Interviewer: The target is a flavin reductase family protein from Micrococcales.

Target sequence: MSATLLESQSFERATFTPQLLRSAFGCFPSGVVAVCAEVDGVSEVLIASSFVTVSLEPPLVAIFPQTTSQTWPRLARAERLGVSILSEQQAGLARSMSARTGDRFADANVTRSDGGALLVDGASVWMEVSLESSSPAGDHEFVLLGIERVTVHEAEPTVFHSSKFRQLIDLHS

Starting binder: SNFPGIKSEEFARNMLAQLESNLRFYQRAAEQLQQAMDEHPGEADEEDREFLEFLRESAADFESIIQAFQ

Modelled complex:
Amino acid sequence: MSATLLESQSFERATFTPQLLRSAFGCFPSGVVAVCAEVDGVSEVLIASSFVTVSLEPPLVAIFPQTTSQTWPRLARAERLGVSILSEQQAGLARSMSARTGDRFADANVTRSDGGALLVDGASVWMEVSLESSSPAGDHEFVLLGIERVTVHEAEPTVFHSSKFRQLIDLHS
Amino acid sequence: SNFPGIKSEEFARNMLAQLESNLRFYQRAAEQLQQAMDEHPGEADEEDREFLEFLRESAADFESIIQAFQ
């Protein structure tokens, strides 16, 4: 891990710059996000690879849950959601959080933000978001999320490479 | 714009470009994994096959999403 004095920095929406958002969005080179919230006392997570950036002003991202998802309707009720861009050390966590049975958080620690979002410890980027809109998109939903807070950590995002979850730099050839 | 809630044509075009780039990424990853498995028969395990399925399902998801906005 980095030895710098500033291992993570949090920025409120009022202070977002285009450079900050481009830096945060650049941590998601076709990686994986975990969308988390606590709803009715239960921690919920949806693992998504369909995460895209939309706008810098206003600061928007999008996800596309399948209409068959049983998790998304519950997550959609939360006042604040956490979007975590998973780090290179979290490939196995993405699989366990996608499990059909068992405790999806058994191998994960989460942080609850002041705004009520759940965020995955060890992620490269945390985004506290709120639901802006949801529209049908065939067999998916088109969900716009407003970014309220961004925290950038020094962990590298998860990248799929050479048949396995890999770091951005493949040290085995 | 075919993207409800997005008022800028530039933002809509940029979002579509990202969706298409993600589709290509998963398609290429799946092709590379399939090729590796073909070149090294007997070395693939169940985890590799599950990962290939994930890559193909991800590509199919992006393709379906993009189609909804055509």

Every structure and binding effect here is computed, not measured.

Can you tell me whether binding gets worse or better with the binder substitutions Phe11→Tyr, Phe54→Tyr, Phe62→Val and Phe69→Leu?

Designer: Much worse, by prediction. In the starting design, our template, Phe11 on the first helix rests against the target's Ser55. On the second helix, Phe54 meets the target's Phe160, Phe62 its Ser49 and Ser50, and Phe69 its Phe64, Ala137 and Phe142. With two rings gaining hydroxyls and two removed, the candidate can't be placed reliably, and no single substitution can be blamed.

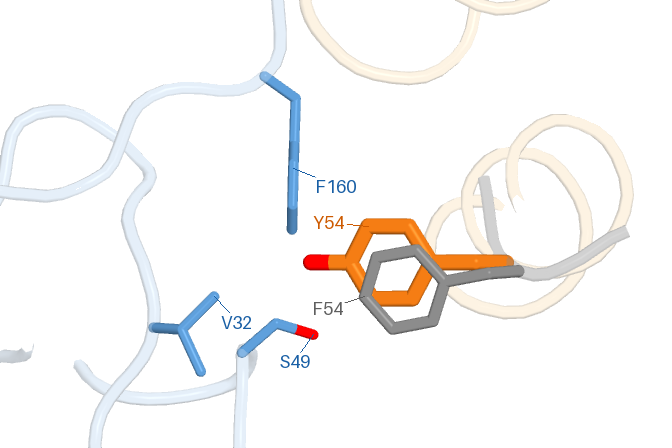
Phe54→Tyr, overlaid on the earlier pose near the target's Val32, Ser49 and Phe160, with the old side chain gray, the new one orange and target residues blue. These views use one predicted model apiece and draw its polar contacts as dashes; the description keeps to bonds found in a majority of the models.

Interviewer: Should I expect Phe3→Ile, Leu19→Val, Phe51→Met and Asp61→Tyr to boost binding?

Designer: No, expect a steep decline. The template's Phe3, in the opening loop, touches the target's Phe142. Leu19 covers the target's Val52 and Phe64, Phe51 lies against its Phe160, Ser163 and Lys164, and Asp61 hydrogen-bonds to its Gln66. Trimming nonpolar side chains while replacing a hydrogen-bonding carboxylate may remove too much at once, and no dependable pose emerges.

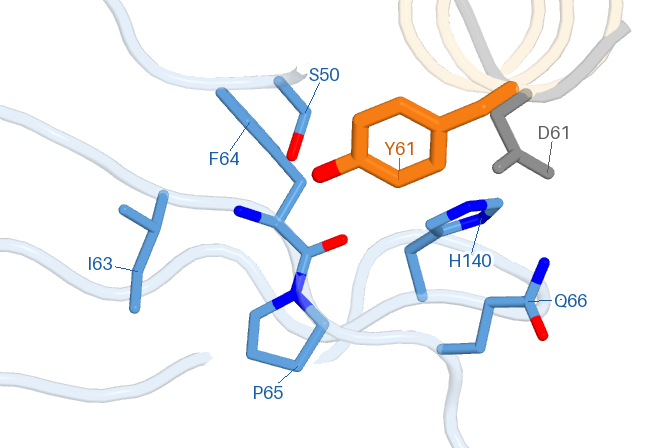
Asp61→Tyr, overlaid on the earlier pose near the target's Phe64, Gln66 and His140.

Interviewer: Weaker or stronger: the binder with Leu33→Gln?

Designer: Far weaker, in the prediction. Leu33, on the first helix, leans on the target's Ser163, and with glutamine the binder's position becomes uncertain. That small contact hardly explains so large a loss. Perhaps leucine also holds the binder's helices together, a job a polar amide does poorly.

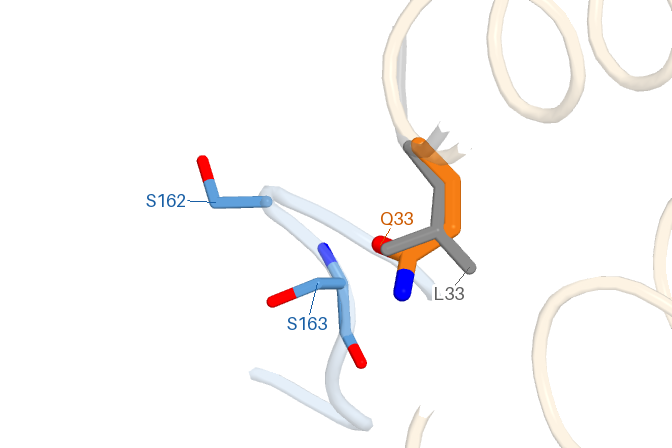
Leu33→Gln, overlaid on the earlier pose beside the target's Ser162 and Ser163.

Interviewer: Are Phe11→Ile, Gln18→Trp, Glu47→Arg and Ala68→Gly likely to be harmful?

Designer: Yes, likely very harmful, with no trustworthy pose. The template's Gln18 hydrogen-bonds to both the side chain and backbone of the target's Thr53, which a bulky tryptophan is unlikely to reproduce. Glu47 only grazes the target's Lys164, but arginine would bring like charges together. Glycine removes the methyl that meets the target's Ala137, and Phe11 loses its ring. Any of these could contribute.

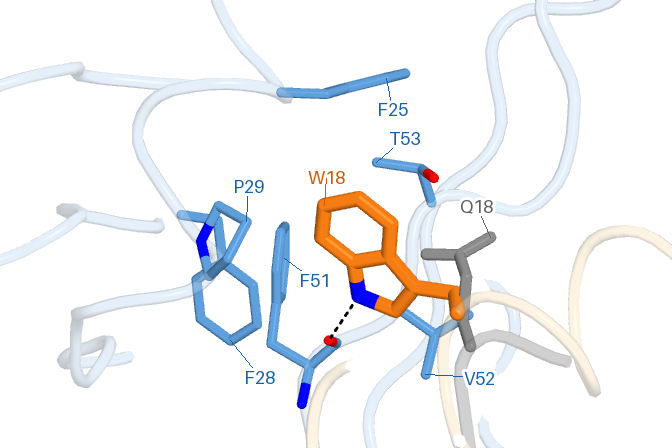
Gln18→Trp near the target's Phe51, Val52 and Thr53.

Interviewer: What's the effect of Phe11→Thr on binding?

Designer: Positive, and strongly so in the prediction. Where phenylalanine lay against the target's Ser55, threonine packs against its Val54. The pose shifts, and the binder's Ile6 gives up its own contact with that valine. A smaller, branched side chain may let the first helix settle more comfortably. This candidate becomes the template.

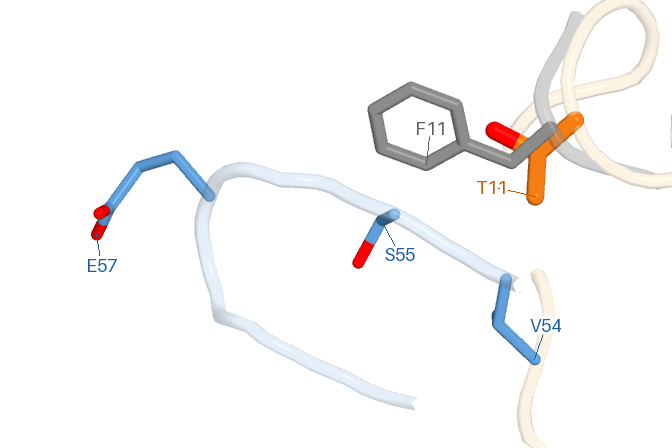
Phe11→Thr beside the target's Val54, Ser55 and Glu57.

Interviewer: Any binding benefit from Ala29→Asn, Gln32→Val, Asp61→Lys and Phe62→His?

Designer: None. They're a serious predicted liability, leaving the binding mode unresolved. In the template, Ala29 brushes the target's Phe165 and Gln32 rests on it, while Phe62 covers the target's Ser49 and Ser50. Lysine reverses the charge of Asp61, the partner of the target's Gln66. Asparagine and valine also favor helices less than the residues they replace, so there are several suspects.

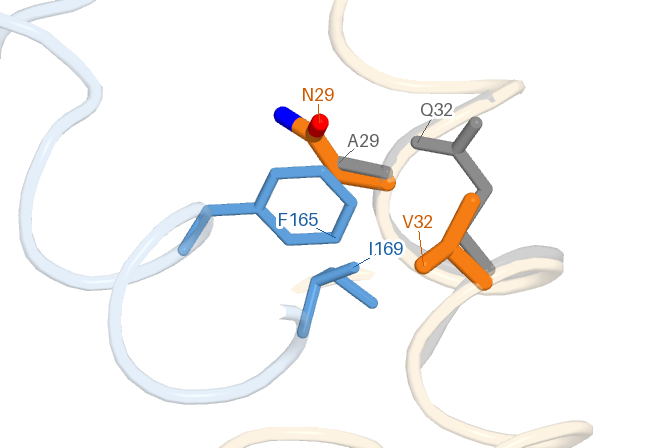
Ala29→Asn and Gln32→Val, overlaid on the earlier pose near the target's Phe165 and Ile169.

Interviewer: Does binding get worse or better with Thr11→Ile?

Designer: Most likely neither. Isoleucine meets the target's Val54 just as threonine does, although the binder's Ser58 loses a hydrogen bond to the target's Ser49. I infer that compact, branched shape matters more here than the hydroxyl. It also suggests isoleucine wasn't the trouble in the earlier combination. The template keeps threonine.

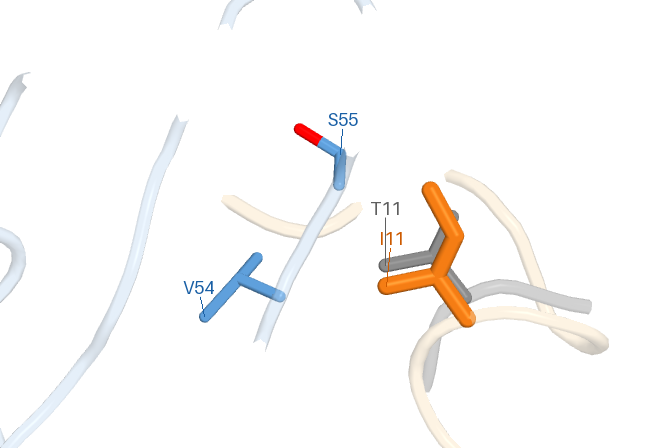
Thr11→Ile beside the target's Val54 and Ser55.

Interviewer: Should I expect Phe51→Met alone to boost binding?

Designer: No, expect essentially no change. In this template, Phe51 has no consistent partner. Flexible methionine reaches the target's Arg22 and Cys27, and the binder's Phe25 picks up the target's Pro29. The extra contacts bring no predicted advantage, so the template stands.

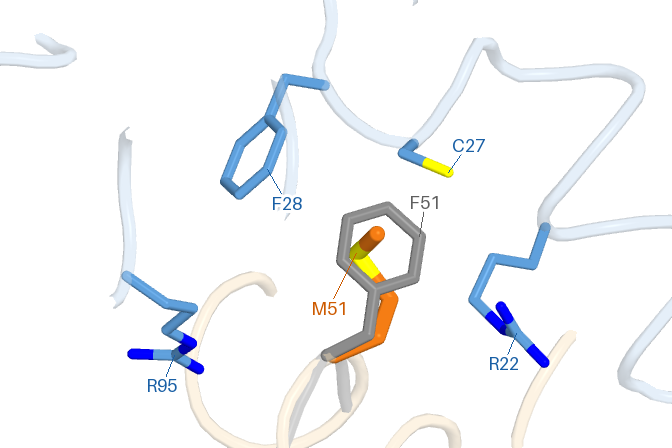
Phe51→Met near the target's Arg22, Cys27 and Arg95, with the old binder overlaid on the new pose.

Interviewer: Weaker or stronger: the binder with Gln32→Glu?

Designer: Neither, as modelled. Glutamine rests on the target's Phe165, whereas glutamate only skims its His172, and the bond from the binder's Ser58 to the target's Ser49 disappears. Neither lost contact seems essential. The template is unchanged.

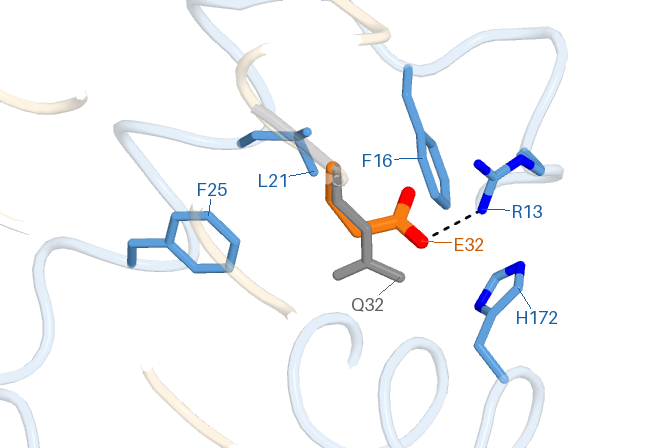
Gln32→Glu near the target's Arg13, Phe16 and His172, with the old binder overlaid on the new pose.

Interviewer: Is Pro4→Trp likely to be harmful?

Designer: Yes, the predicted harm is large. Proline, in the opening loop, sits against the target's Ser135 and Phe142. Tryptophan reaches the target's Phe64, Ala137 and Phe142, but the pose moves. The binder's Phe3 loses the target's Phe142, Ile6 loses its Leu144, and Asp61 loses its His140. The big ring seems to displace its neighbors, and the loop may miss proline's rigidity.

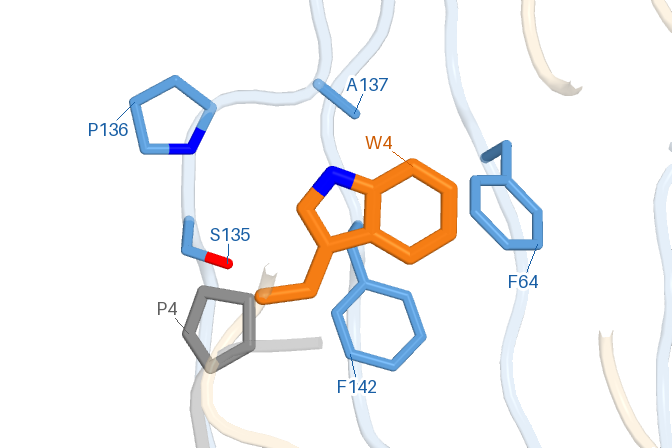
Pro4→Trp among the target's Phe64, Ser135, Ala137 and Phe142.

Interviewer: What's the effect of Ile65→Gly?

Designer: Negative, heavily so by prediction. Ile65, on the second helix, packs against the rings of the target's Phe64 and His140. Glycine has no side chain to fill that space and tends to loosen helices. Either could explain why the candidate finds no convincing placement.

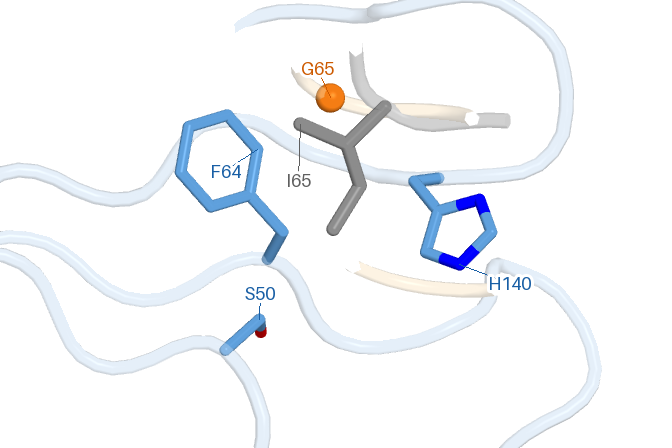
Ile65→Gly near the target's Ser50, Phe64 and His140.

Interviewer: Any binding benefit from Leu55→Phe?

Designer: Yes, a predicted benefit. Neither side chain at this second-helix position touches the target consistently, so the contacts don't explain it. The larger ring might improve packing within the binder, but that's a guess. Phe55 joins Thr11 in the template.

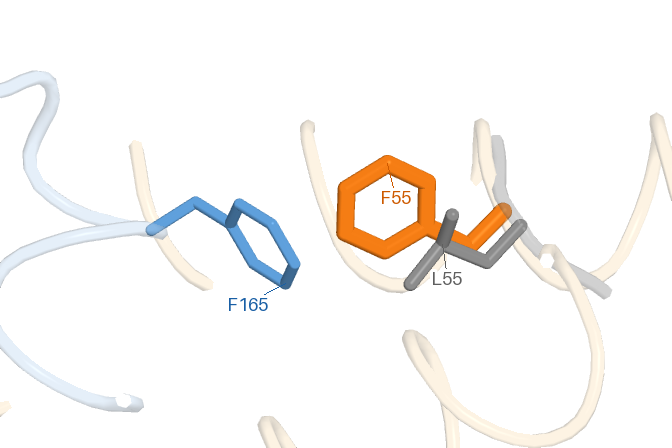
Leu55→Phe with the target's Phe165.

Interviewer: Does binding get worse or better with Ala29→Ser, Glu50→Tyr, Phe55→Thr and Glu57→Tyr?

Designer: Much worse, most likely, and the pose is no longer credible. Of these positions, only Glu50 steadily engages the target, through a salt bridge to its Arg95 that neutral tyrosine can't make. Threonine also removes the newly adopted ring at 55. Both losses are plausible causes, but neither is isolated.

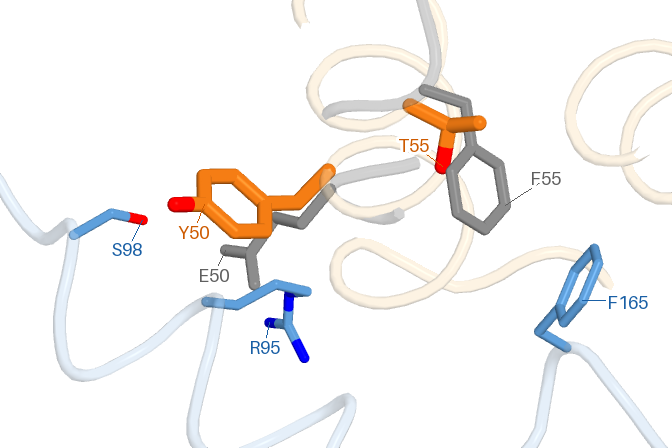
Glu50→Tyr and Phe55→Thr, overlaid on the earlier pose near the target's Arg95, Ser98 and Phe165.

Interviewer: Should I expect Gln32→Glu, Phe51→Met, Arg56→Gln and Phe62→Asn to boost binding?

Designer: Yes, a boost is likely. Phe62 lay against the target's Ser49 and Ser50. Asparagine keeps the Ser50 contact and hydrogen-bonds to the Ser49 backbone, which suits that polar loop. Phe51, by now touching the target's Ala91 and Arg95, gives way to a methionine touching just the arginine. Positions 32 and 56 have no lasting contacts before or after.

The pose also shifts. The binder's Met15 gains the target's Val52, Phe54 gains its Ile47, and Asn22 bonds to its Phe51 backbone. Meanwhile, Tyr26 loses a bond to the target's Ser30 backbone, and Ala68 leaves its Ala137. Glu32 and Met51 each looked neutral on an earlier template, so Asn62 is a tempting explanation, but the credit belongs to the set. All four enter the template.

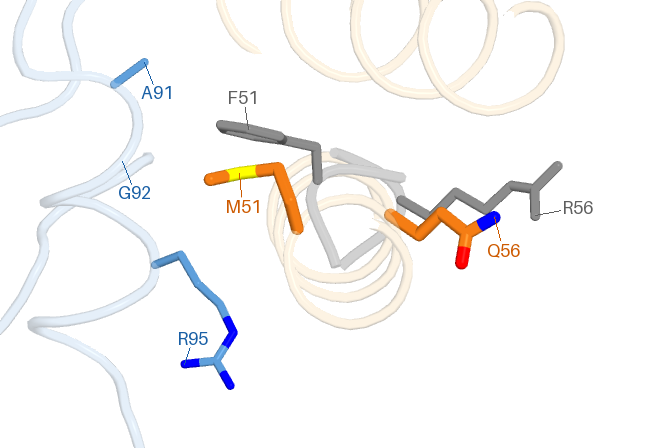
Phe51→Met and Arg56→Gln with the target's Ala91, Gly92 and Arg95.

Interviewer: Weaker or stronger: the binder with Phe25→Met, Glu50→Lys, Met51→Gln and Ile65→Val?

Designer: Much weaker, by prediction, with no settled pose. Lysine puts a positive charge where Glu50 paired with the target's Arg95, and Met51, which also touches that arginine, turns polar. Phe25 loses the ring that rests on the target's Ser30, and valine offers its Phe64 and His140 less surface than isoleucine. Repulsion and poorer packing could both contribute.

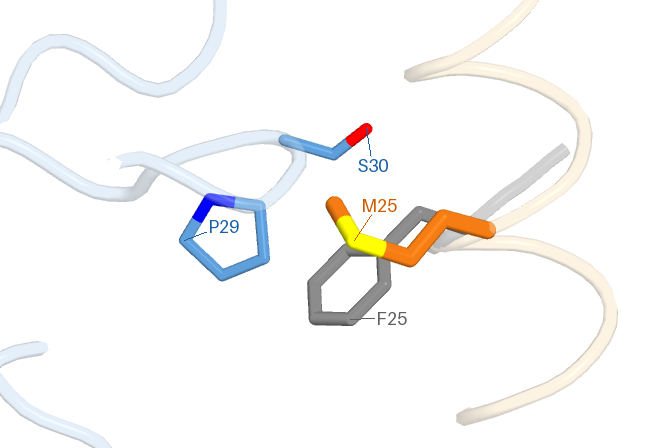
Phe25→Met, overlaid on the earlier pose beside the target's Pro29 and Ser30.

Interviewer: Are Phe3→Ile, Asn22→Thr, Ser64→Glu and Phe69→Trp likely to be harmful?

Designer: Yes, likely very harmful, and the binder can't be positioned with confidence. The template's Phe3 and Phe69 both meet the target's Phe64 and Phe142, so reshaping them may spoil that cluster. Threonine may be too short to replace Asn22's bond to the target's Phe51 backbone. Glutamate puts an acid where Ser64 hydrogen-bonded to the target's Asp139. Their separate effects remain unknown.

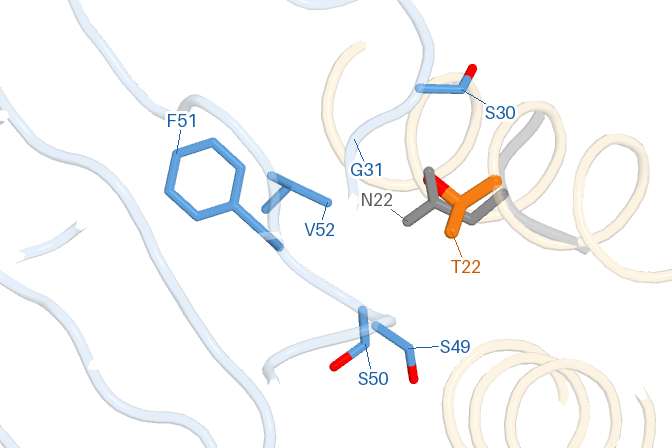
Asn22→Thr, overlaid on the earlier pose near the target's Ser30, Phe51 and Val52.

Interviewer: Which design comes out best overall?

Designer: The template carrying Phe11→Thr, Gln32→Glu, Phe51→Met, Leu55→Phe, Arg56→Gln and Phe62→Asn. It is predicted to bind far better than the start, with a confidently modelled interface.

Final binder: SNFPGIKSEETARNMLAQLESNLRFYQRAAEELQQAMDEHPGEADEEDREMLEFFQESAADNESIIQAFQ

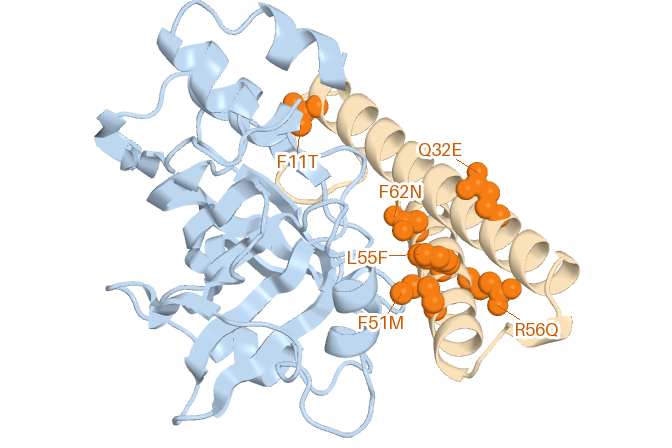
The whole final complex, with the target pale blue, the binder pale orange and side chains that differ from the start as orange spheres.

Interviewer: So what does this target want from a binder?

Designer: The predictions favor nonpolar cover over the target's Val52, Val54, Phe64, Phe142 and Leu144, supplied by the binder's Phe3, Pro4, Ile6, Met15, Leu19, Ile65 and Phe69. Position 11 does best with a compact, branched side chain, and phenylalanine is preferred to leucine at 55, for reasons unclear.

Around that patch, the favored design matches polar groups: Gln18 to the target's Thr53, Asn22 and Asn62 to its backbone at Phe51 and Ser49, Asp61 to its Gln66, Ser64 to its Asp139, and Glu50 to its Arg95. Substitutions at these binder positions come only in combinations, so their individual worth is less certain.

The clearest predicted things to avoid are tryptophan at 4, glycine at 65 and glutamine at 33. Putting like charges opposite the target's Arg95 or Asp139 looks risky too.